Scientist: The target is an ANTAR domain-containing protein from Micromonosporaceae, possibly just one domain of it: MQTALRSRVLIEQAKGVLAERLKLDMAEAFTLLRGDARNHNRRLSDLAQAIVDGTEQIPPATVANPPR

The starting nanobody, numbered sequentially like the target, is: QVQLVESGGGLVQPGGSLRLSCVDSRSIISTYISNWYRQAPGKERELVAALTTGGNPRYADSVKGRFTISRDNAKNTVYLQMRDLKPEDTAVYYCNLLSLSGGGGSPWGQGTQVTVSS

In silico complex, binder last:
Amino acid sequence: MQTALRSRVLIEQAKGVLAERLKLDMAEAFTLLRGDARNHNRRLSDLAQAIVDGTEQIPPATVANPPR
Amino acid sequence: QVQLVESGGGLVQPGGSLRLSCVDSRSIISTYISNWYRQAPGKERELVAALTTGGNPRYADSVKGRFTISRDNAKNTVYLQMRDLKPEDTAVYYCNLLSLSGGGGSPWGQGTQVTVSS
């Protein structure tokens, strides 16, 4: 119960971070989150945790500068 | 070994048009935000267009109304249709996917040269 609830909370929080920083809607953010986790063979909740706690850096969604 | 491959560049007169292509051999372009960058000699690489996972385009102010980004998922290809080209658009153009894991993911390809010469 707590583990499943915590995972769901982390996933929704990570979607929120992506949506805000990358200017995506929530469905777009979920597509990115789930797809990247699948493509790197990571658990979705582990990637979400890393985004929420800042372990994975989110590239800026600006058109002004290239990625660093 | 597998990378994004850019093509479609060339020499064109001002006011002309070109369509750039970016092919992804891994069939993952719909998963990511697709980006087109350009880099002119002596300048920093700049993002000129992006297409979100939902297919929503974004453009730098310098190219709005002239460039159109699109994607064909069946062909694993992202396009940049460039119209009303100007000498200031002269650059090497690169495509890249915005990845979350591992700090960016996709290596840069060789790019495709666009030269707009009067």
């Amino acid at each position: 119960m707590q583990t499943a609830l915590r995972s769901r909370v982390l996933i929704e929080q990570a979607k929120g971070v992506l949506a805000e920083r990358l200017k995506l809607d929530m469905a777009e953010a979920f597509t990115l989150l789930r797809g990247d986790a699948r493509n790197h063979n990571r658990r979705l909740s582990d990637l979400a945790q890393a985004i929420v706690d800042g372990t994975e850096q989110i590239p800026p969604a600006t058109v002004a500068n290239p990625p660093r | 070994q597998v990378q994004l491959v850019e093509s479609g560049g060339g020499l064109v007169q001002p006011g002309g048009s070109l369509r750039l292509s970016c092919v992804d051999s891994r069939s993952i372009i719909s998963t990511y935000i697709s980006n087109w960058y350009r880099q002119a000699p002596g300048k920093e690489r700049e993002l000129v267009a992006a297409l979100t996972t939902g297919g929503n385009p974004r453009y730098a102010d310098s190219v709005k109304g002239r460039f159109t980004i699109s994607r064909d998922n069946a062909k694993n290809t992202v396009y940049l249709q460039m119209r009303d080209l100007k000498p200031e658009d002269t650059a090497v153009y690169y495509c890249n996917l915005l990845s979350l894991s591992g700090g960016g993911g996709s290596p840069w390809g060789q790019g495709t040269q666009v030269t707009v010469s009067s």

Colleague: None of these binders has been made or tested, so every structure and binding effect is a prediction.

Scientist: The nanobody's Thr52, in CDR2, touches target Leu24 and hydrogen-bonds to Glu28, while its Ser99, in CDR3, bonds to target Asp36. Any binding benefit from threonine 52 to tyrosine with serine 99 to lysine?

Colleague: None; the pair is a predicted liability. Tyr52 keeps target Leu24 but loses Glu28, and Lys99 only grazes Asp36 and His40. Binder Ile33 and Thr53 also lose contacts. Lost hydrogen bonds may explain it, though neither substitution is isolated.

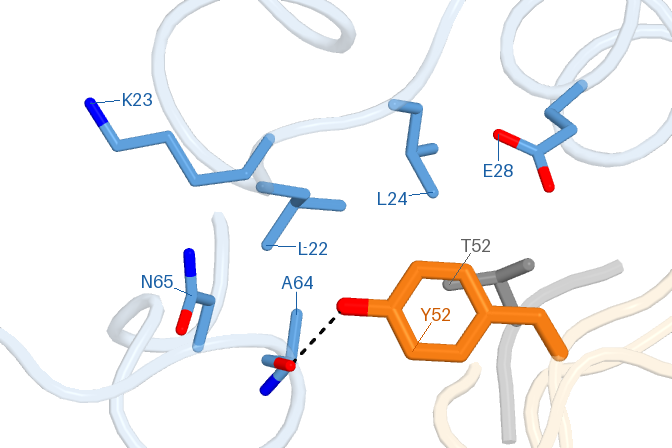
Threonine 52 to tyrosine near target Leu24 and Glu28, with the old side chain gray, the new orange and target residues blue. Here and below, any dashes link polar atoms that lie close in one sampled model; the text counts only contacts that most of the models share.

Scientist: Is serine 99 to histidine alone, at that Asp36 contact, better, worse or the same for binding?

Colleague: Better, by prediction, so it becomes the parent, the design we build on. His99 hydrogen-bonds to target His40 instead, probably thanks to its longer reach. Binder Tyr32 also settles against target Asn39, and binder Leu100 against target Ile58.

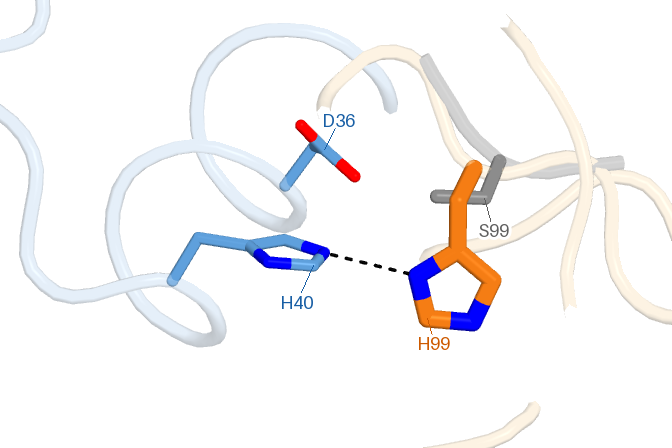
Serine 99 to histidine beside target Asp36 and His40.

Scientist: In CDR1, Ile33 rests against target Leu22 and Leu24. Is isoleucine 33 to phenylalanine neutral, combined with threonine 52 to asparagine and histidine 99 to serine at the Glu28 and His40 contacts?

Colleague: No, it's predicted to be very detrimental, with no reliable binding arrangement. Serine 99 was tolerated earlier, so I suspect crowding by Phe33 or a poor fit of Asn52.

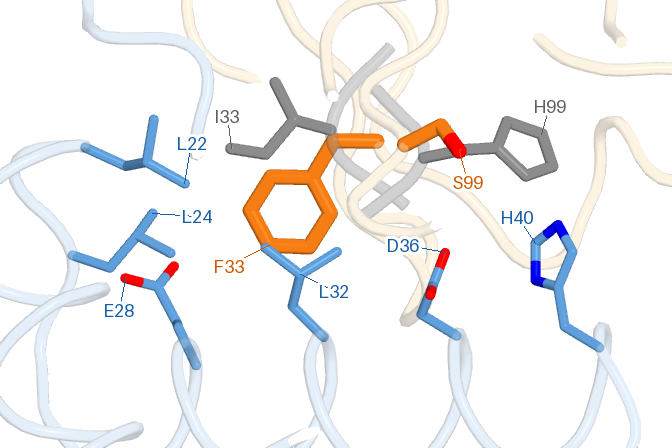
Isoleucine 33 to phenylalanine and histidine 99 to serine, with target Leu22, Leu24, Asp36 and His40.

Scientist: CDR1's Tyr32 lies against target Leu32 and hydrogen-bonds to Asp36 and Asn39; CDR2's Asn56 bonds to target Glu28. Would tyrosine 32 to lysine with asparagine 56 to glutamine make a stronger or weaker candidate?

Colleague: Much weaker, it seems; the prediction finds no convincing placement. Lysine probably cannot replace a ring that both covers a helix and bonds to it, although Gln56 may contribute.

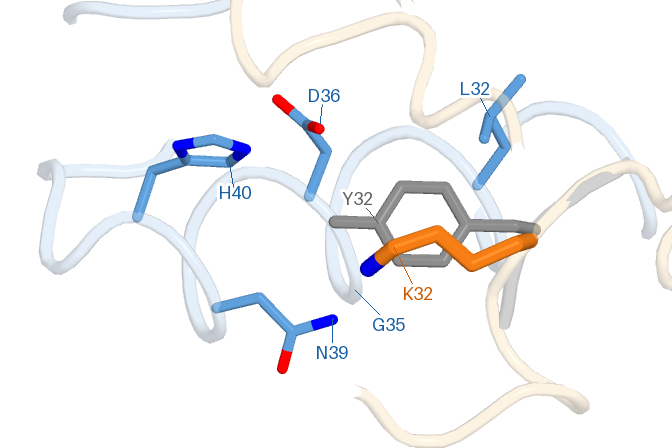
Tyrosine 32 to lysine, overlaid on the parent's pose near target Leu32, Asp36 and Asn39.

Scientist: Ser30, in CDR1, only brushes target Thr31. Claim: serine 30 to tyrosine leaves binding about equal. True or false?

Colleague: False; predicted binding is far worse, and the docking becomes uncertain. So faint a contact doesn't explain that. Perhaps the bulky ring disturbs the loop.

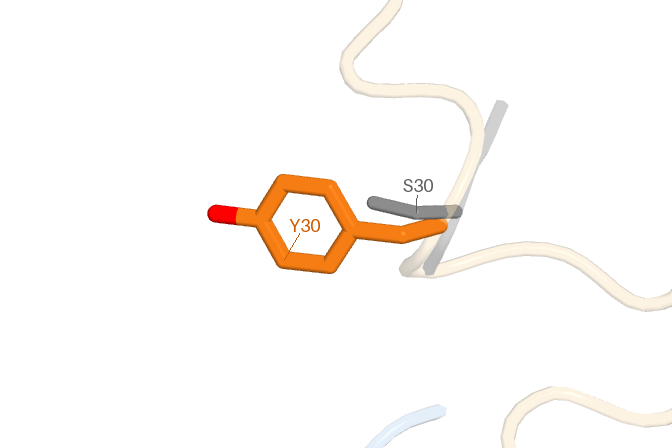
Serine 30 to tyrosine, overlaid on the parent's pose, with no target residue close enough to draw.

Scientist: Back to the ring against target Leu32, Asp36 and Asn39. Any benefit from tyrosine 32 to serine alone?

Colleague: None; it's a predicted liability. Ser32 hardly reaches target Leu32 and loses the hydrogen bonds. Binder His99 also lets go of target His40, and binder Leu100 of Ile58. A hydroxyl apparently needs the ring to position it.

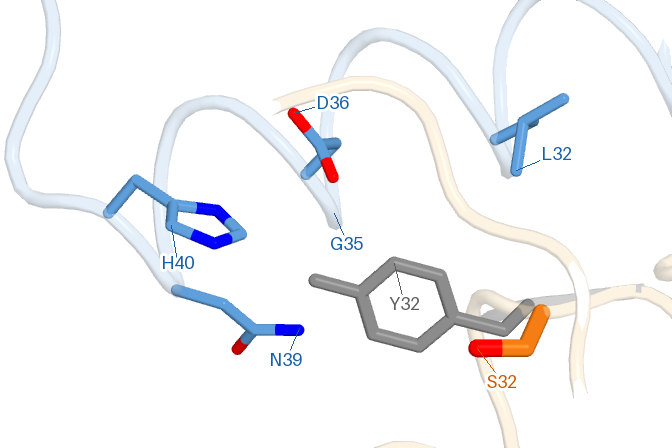
Tyrosine 32 to serine near target Leu32, Asp36 and Asn39.

Scientist: CDR3's Ser101 hydrogen-bonds to target Asp36 and Arg42 and touches His40. Is serine 101 to threonine better, worse or the same?

Colleague: Better, as modelled, and it's the new parent. Thr101 keeps those contacts and also nestles against target Arg42. Its extra methyl likely adds packing without sacrificing the hydroxyl.

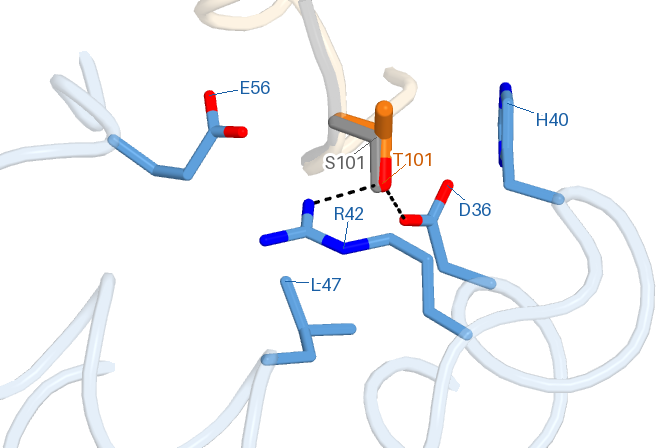
Serine 101 to threonine among target Asp36, His40 and Arg42.

Scientist: Binder Tyr32 and Thr52 bond to acidic target residues, Asp36 and Glu28 respectively. Is tyrosine 32 to arginine with threonine 52 to arginine neutral?

Colleague: No, it's computed to be severely detrimental, leaving no trustworthy complex. Opposite charges can attract, but these long side chains probably fit poorly where a ring and a compact threonine sat. Either could be responsible.

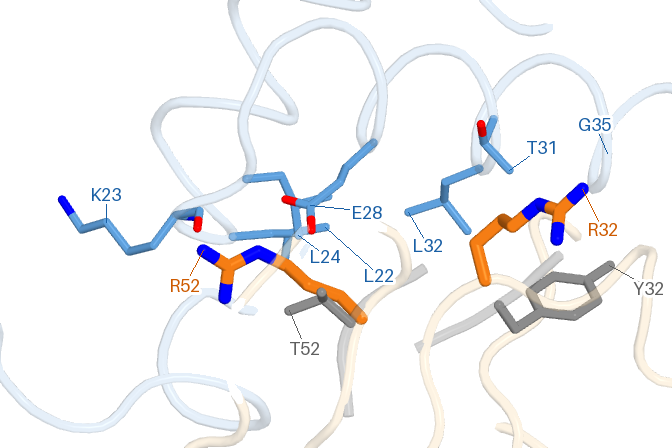
Tyrosine 32 to arginine and threonine 52 to arginine, overlaid on the parent's pose near target Leu24, Glu28 and Leu32.

Scientist: CDR3's Leu100 sits among target Leu18, Leu32, Leu33 and Leu47, and touches Asp36, to which its backbone bonds. Would leucine 100 to lysine be stronger or weaker?

Colleague: Far weaker, it seems, with no dependable pose predicted. Burying a charge among leucines is likely costly.

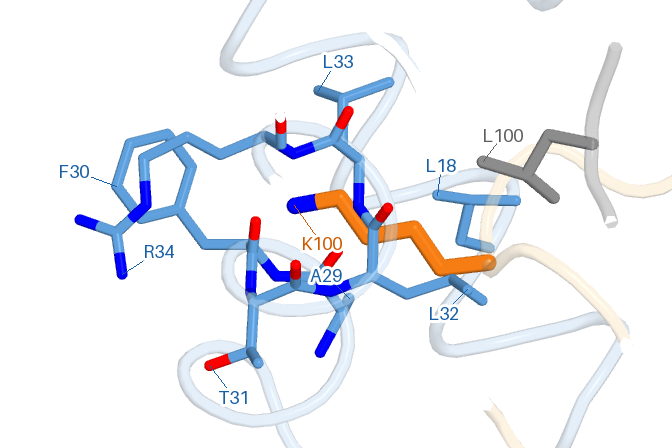
Leucine 100 to lysine, overlaid on the parent's pose near target Leu18, Leu32 and Leu33.

Scientist: Binder Thr52 bonds to target Glu28, binder Thr101 to Asp36 and Arg42, and the backbone of CDR3's Gly103 to Glu56. Claim: threonine 52 to isoleucine, threonine 101 to serine and glycine 103 to aspartate together leave binding about equal.

Colleague: False; the variant is expected to bind far worse, and its placement is unresolved. Serine 101 was tolerated before, which points toward the others: Ile52 lacks a hydroxyl, and Asp103 may repel target Glu56.

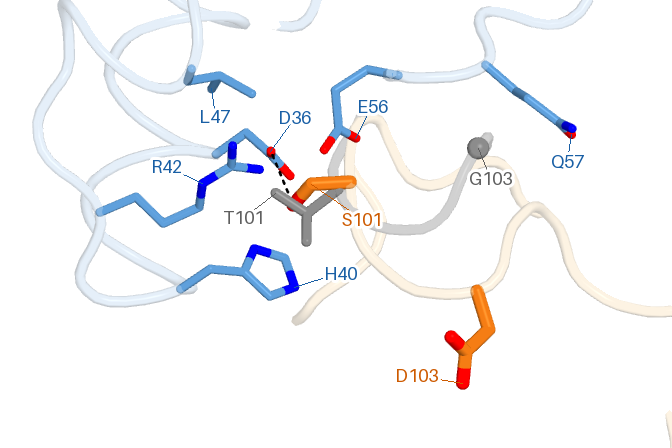
Threonine 101 to serine and glycine 103 to aspartate near target Asp36, Arg42 and Glu56.

Scientist: Any benefit from leucine 100 to tryptophan, within that cluster of target leucines?

Colleague: None; it's a major predicted liability, with no credible docking. Tryptophan is hydrophobic but probably too large, so the pocket seems to select for shape too.

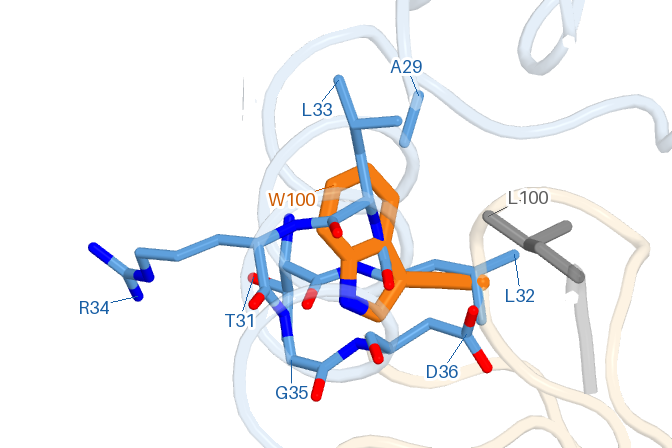
Leucine 100 to tryptophan, overlaid on the parent's pose near target Leu32, Leu33 and Asp36.

Scientist: Is threonine 101 to glutamine, at the contact with target Asp36, His40 and Arg42, better, worse or the same?

Colleague: Much worse; the predicted complex loses definition. Since serine and threonine both fit, the site likely needs a hydroxyl near the backbone, and glutamine's amide would overshoot.

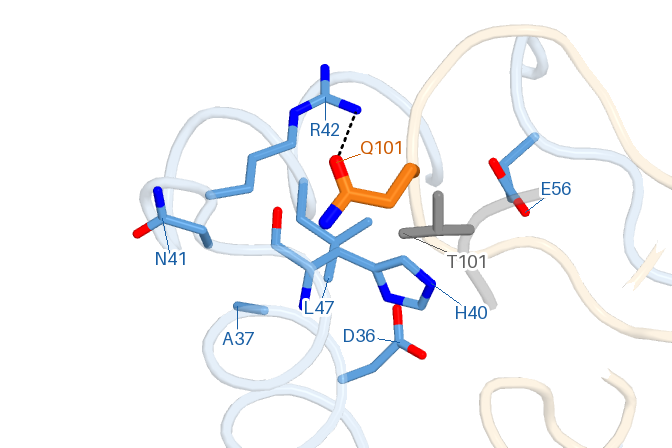
Threonine 101 to glutamine near target Asp36, His40 and Arg42.

Scientist: CDR1's Thr31 touches target Gly35 and bonds to Asn39. CDR2's Thr53 touches target Thr31 and Leu32 and bonds to Glu28's backbone. CDR3's Gly102 bonds through its backbone to target Glu56. Is combining threonine 31 to serine, threonine 53 to proline and glycine 102 to arginine neutral?

Colleague: No, it's predicted to be beneficial, and all three enter the parent. Ser31 only skims the target, and Pro53 retains just target Thr31. Arg102 keeps the Glu56 bond and adds one to target Thr55's backbone. That bond, or proline stiffening CDR2, might outweigh the losses, but the credit can't be divided.

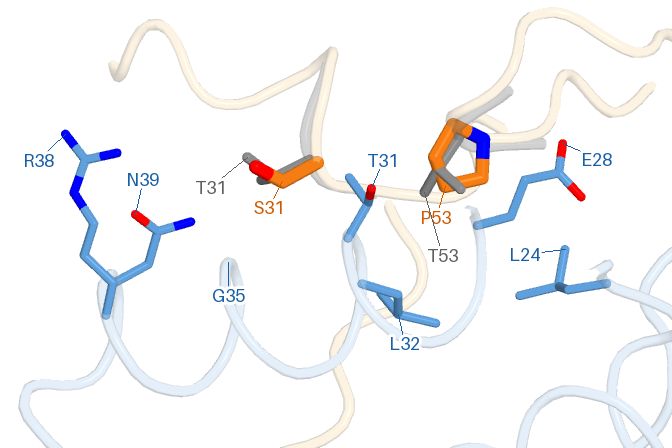
Threonine 53 to proline and threonine 31 to serine near target Glu28, Thr31, Leu32 and Gly35.

Scientist: CDR3's Gly105 has no lasting target contact. Would glycine 105 to serine be stronger or weaker?

Colleague: Neither; it seems equivalent in the prediction, so the parent stays. Ser105 also stays clear. Framework Leu47 gains contact with target Ala64 while binder Arg102 loses its Thr55 bond, perhaps an even trade.

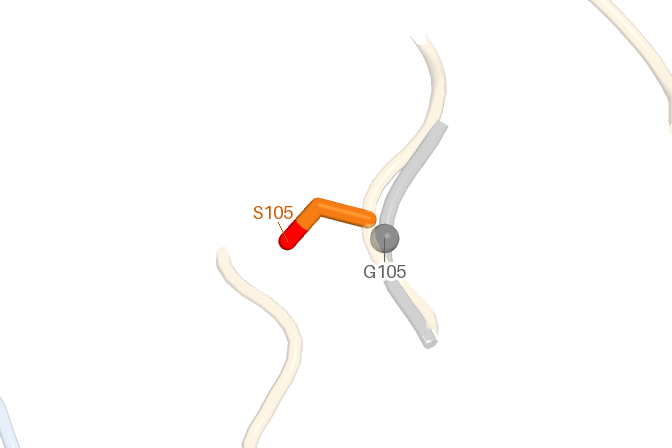
Glycine 105 to serine, with no target residue close enough to draw.

Scientist: Binder Leu100 still fills the target's leucine pocket. Claim: leucine 100 to lysine binds about as well as this newer parent.

Colleague: False; it's modelled to bind far worse. The nanobody adopts a different pose, with Lys100 against target Leu24 and salt-bridged to Glu28. That ion pair apparently can't repay leaving the pocket.

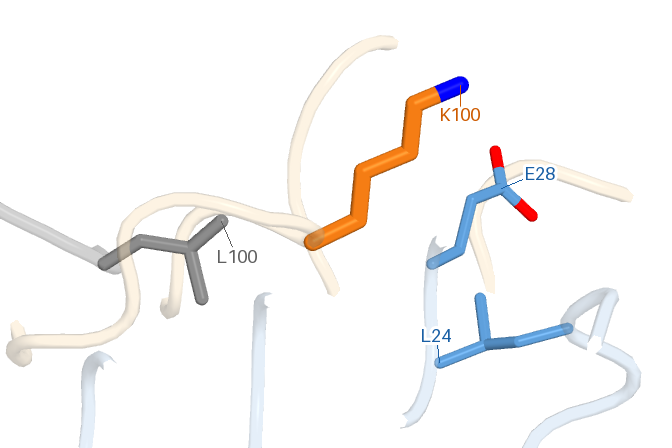
Leucine 100 to lysine near target Leu24 and Glu28, with the parent overlaid on the variant's pose.

Scientist: Binder Asn56 hydrogen-bonds to target Glu28. Any benefit from asparagine 56 to threonine?

Colleague: No predicted benefit, no harm, so Asn56 stays. Thr56 scarcely contacts Glu28. The bond may be dispensable because binder Thr52 and Gly54 also engage that glutamate in the parent.

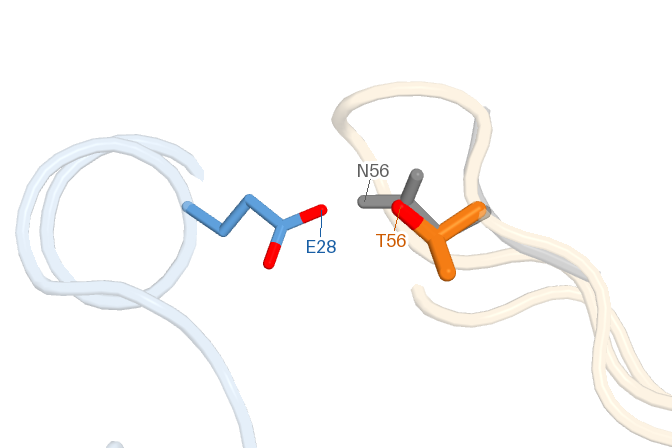
Asparagine 56 to threonine beside target Glu28.

Scientist: Neither Pro57 in CDR2 nor Ser106 in CDR3 steadily touches the target. Is proline 57 to alanine with serine 106 to glycine better, worse or the same?

Colleague: Better, by prediction, and both are kept. Neither new residue engages the target, and binder Thr101 loses its packing against target Arg42, so contacts don't explain the gain. The loops may simply settle more easily.

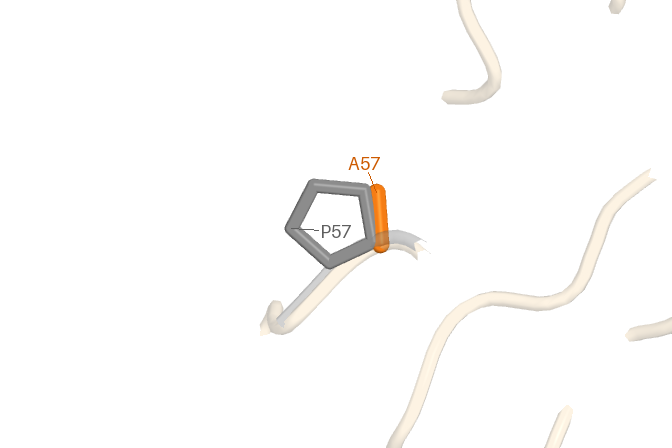
Proline 57 to alanine, with no target residue close enough to draw.

Scientist: Which design comes out best overall?

Colleague: That last variant, predicted to bind far better than the start, with a confidently modelled interface. It carries Ser31, Pro53, Ala57, His99, Thr101, Arg102 and Gly106: QVQLVESGGGLVQPGGSLRLSCVDSRSIISSYISNWYRQAPGKERELVAALTPGGNARYADSVKGRFTISRDNAKNTVYLQMRDLKPEDTAVYYCNLLHLTRGGGGPWGQGTQVTVSS

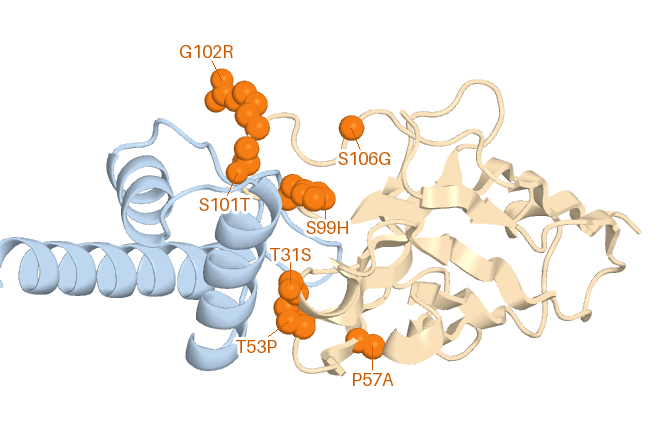
The final complex, with the target pale blue, the binder pale orange and side chains that differ from the start as orange spheres.

Scientist: What does this target want from a binder?

Colleague: The predictions favor a medium-sized hydrophobic side chain, leucine, at binder position 100, filling the target's leucine pocket. Around target Asp36, they favor tyrosine at 32, also reaching Asn39; histidine at 99, reaching His40; and a short hydroxyl side chain, preferably threonine, at 101, reaching Arg42.

Binder Ile33 covers target Leu22 and Leu24, and compact, polar Thr52 holds Glu28, though both were only replaced in combinations. Arg102 and the alanine and glycine at 57 and 106 likewise helped only as parts of groups. Positions 56 and 105 tolerate the small polar replacements tried.

The predictions argue against charge or excess bulk at 100, losing the ring at 32, a long side chain at 101 and a bulky ring at 30. Fit appears to matter more than placing positive charges near the target's acidic residues.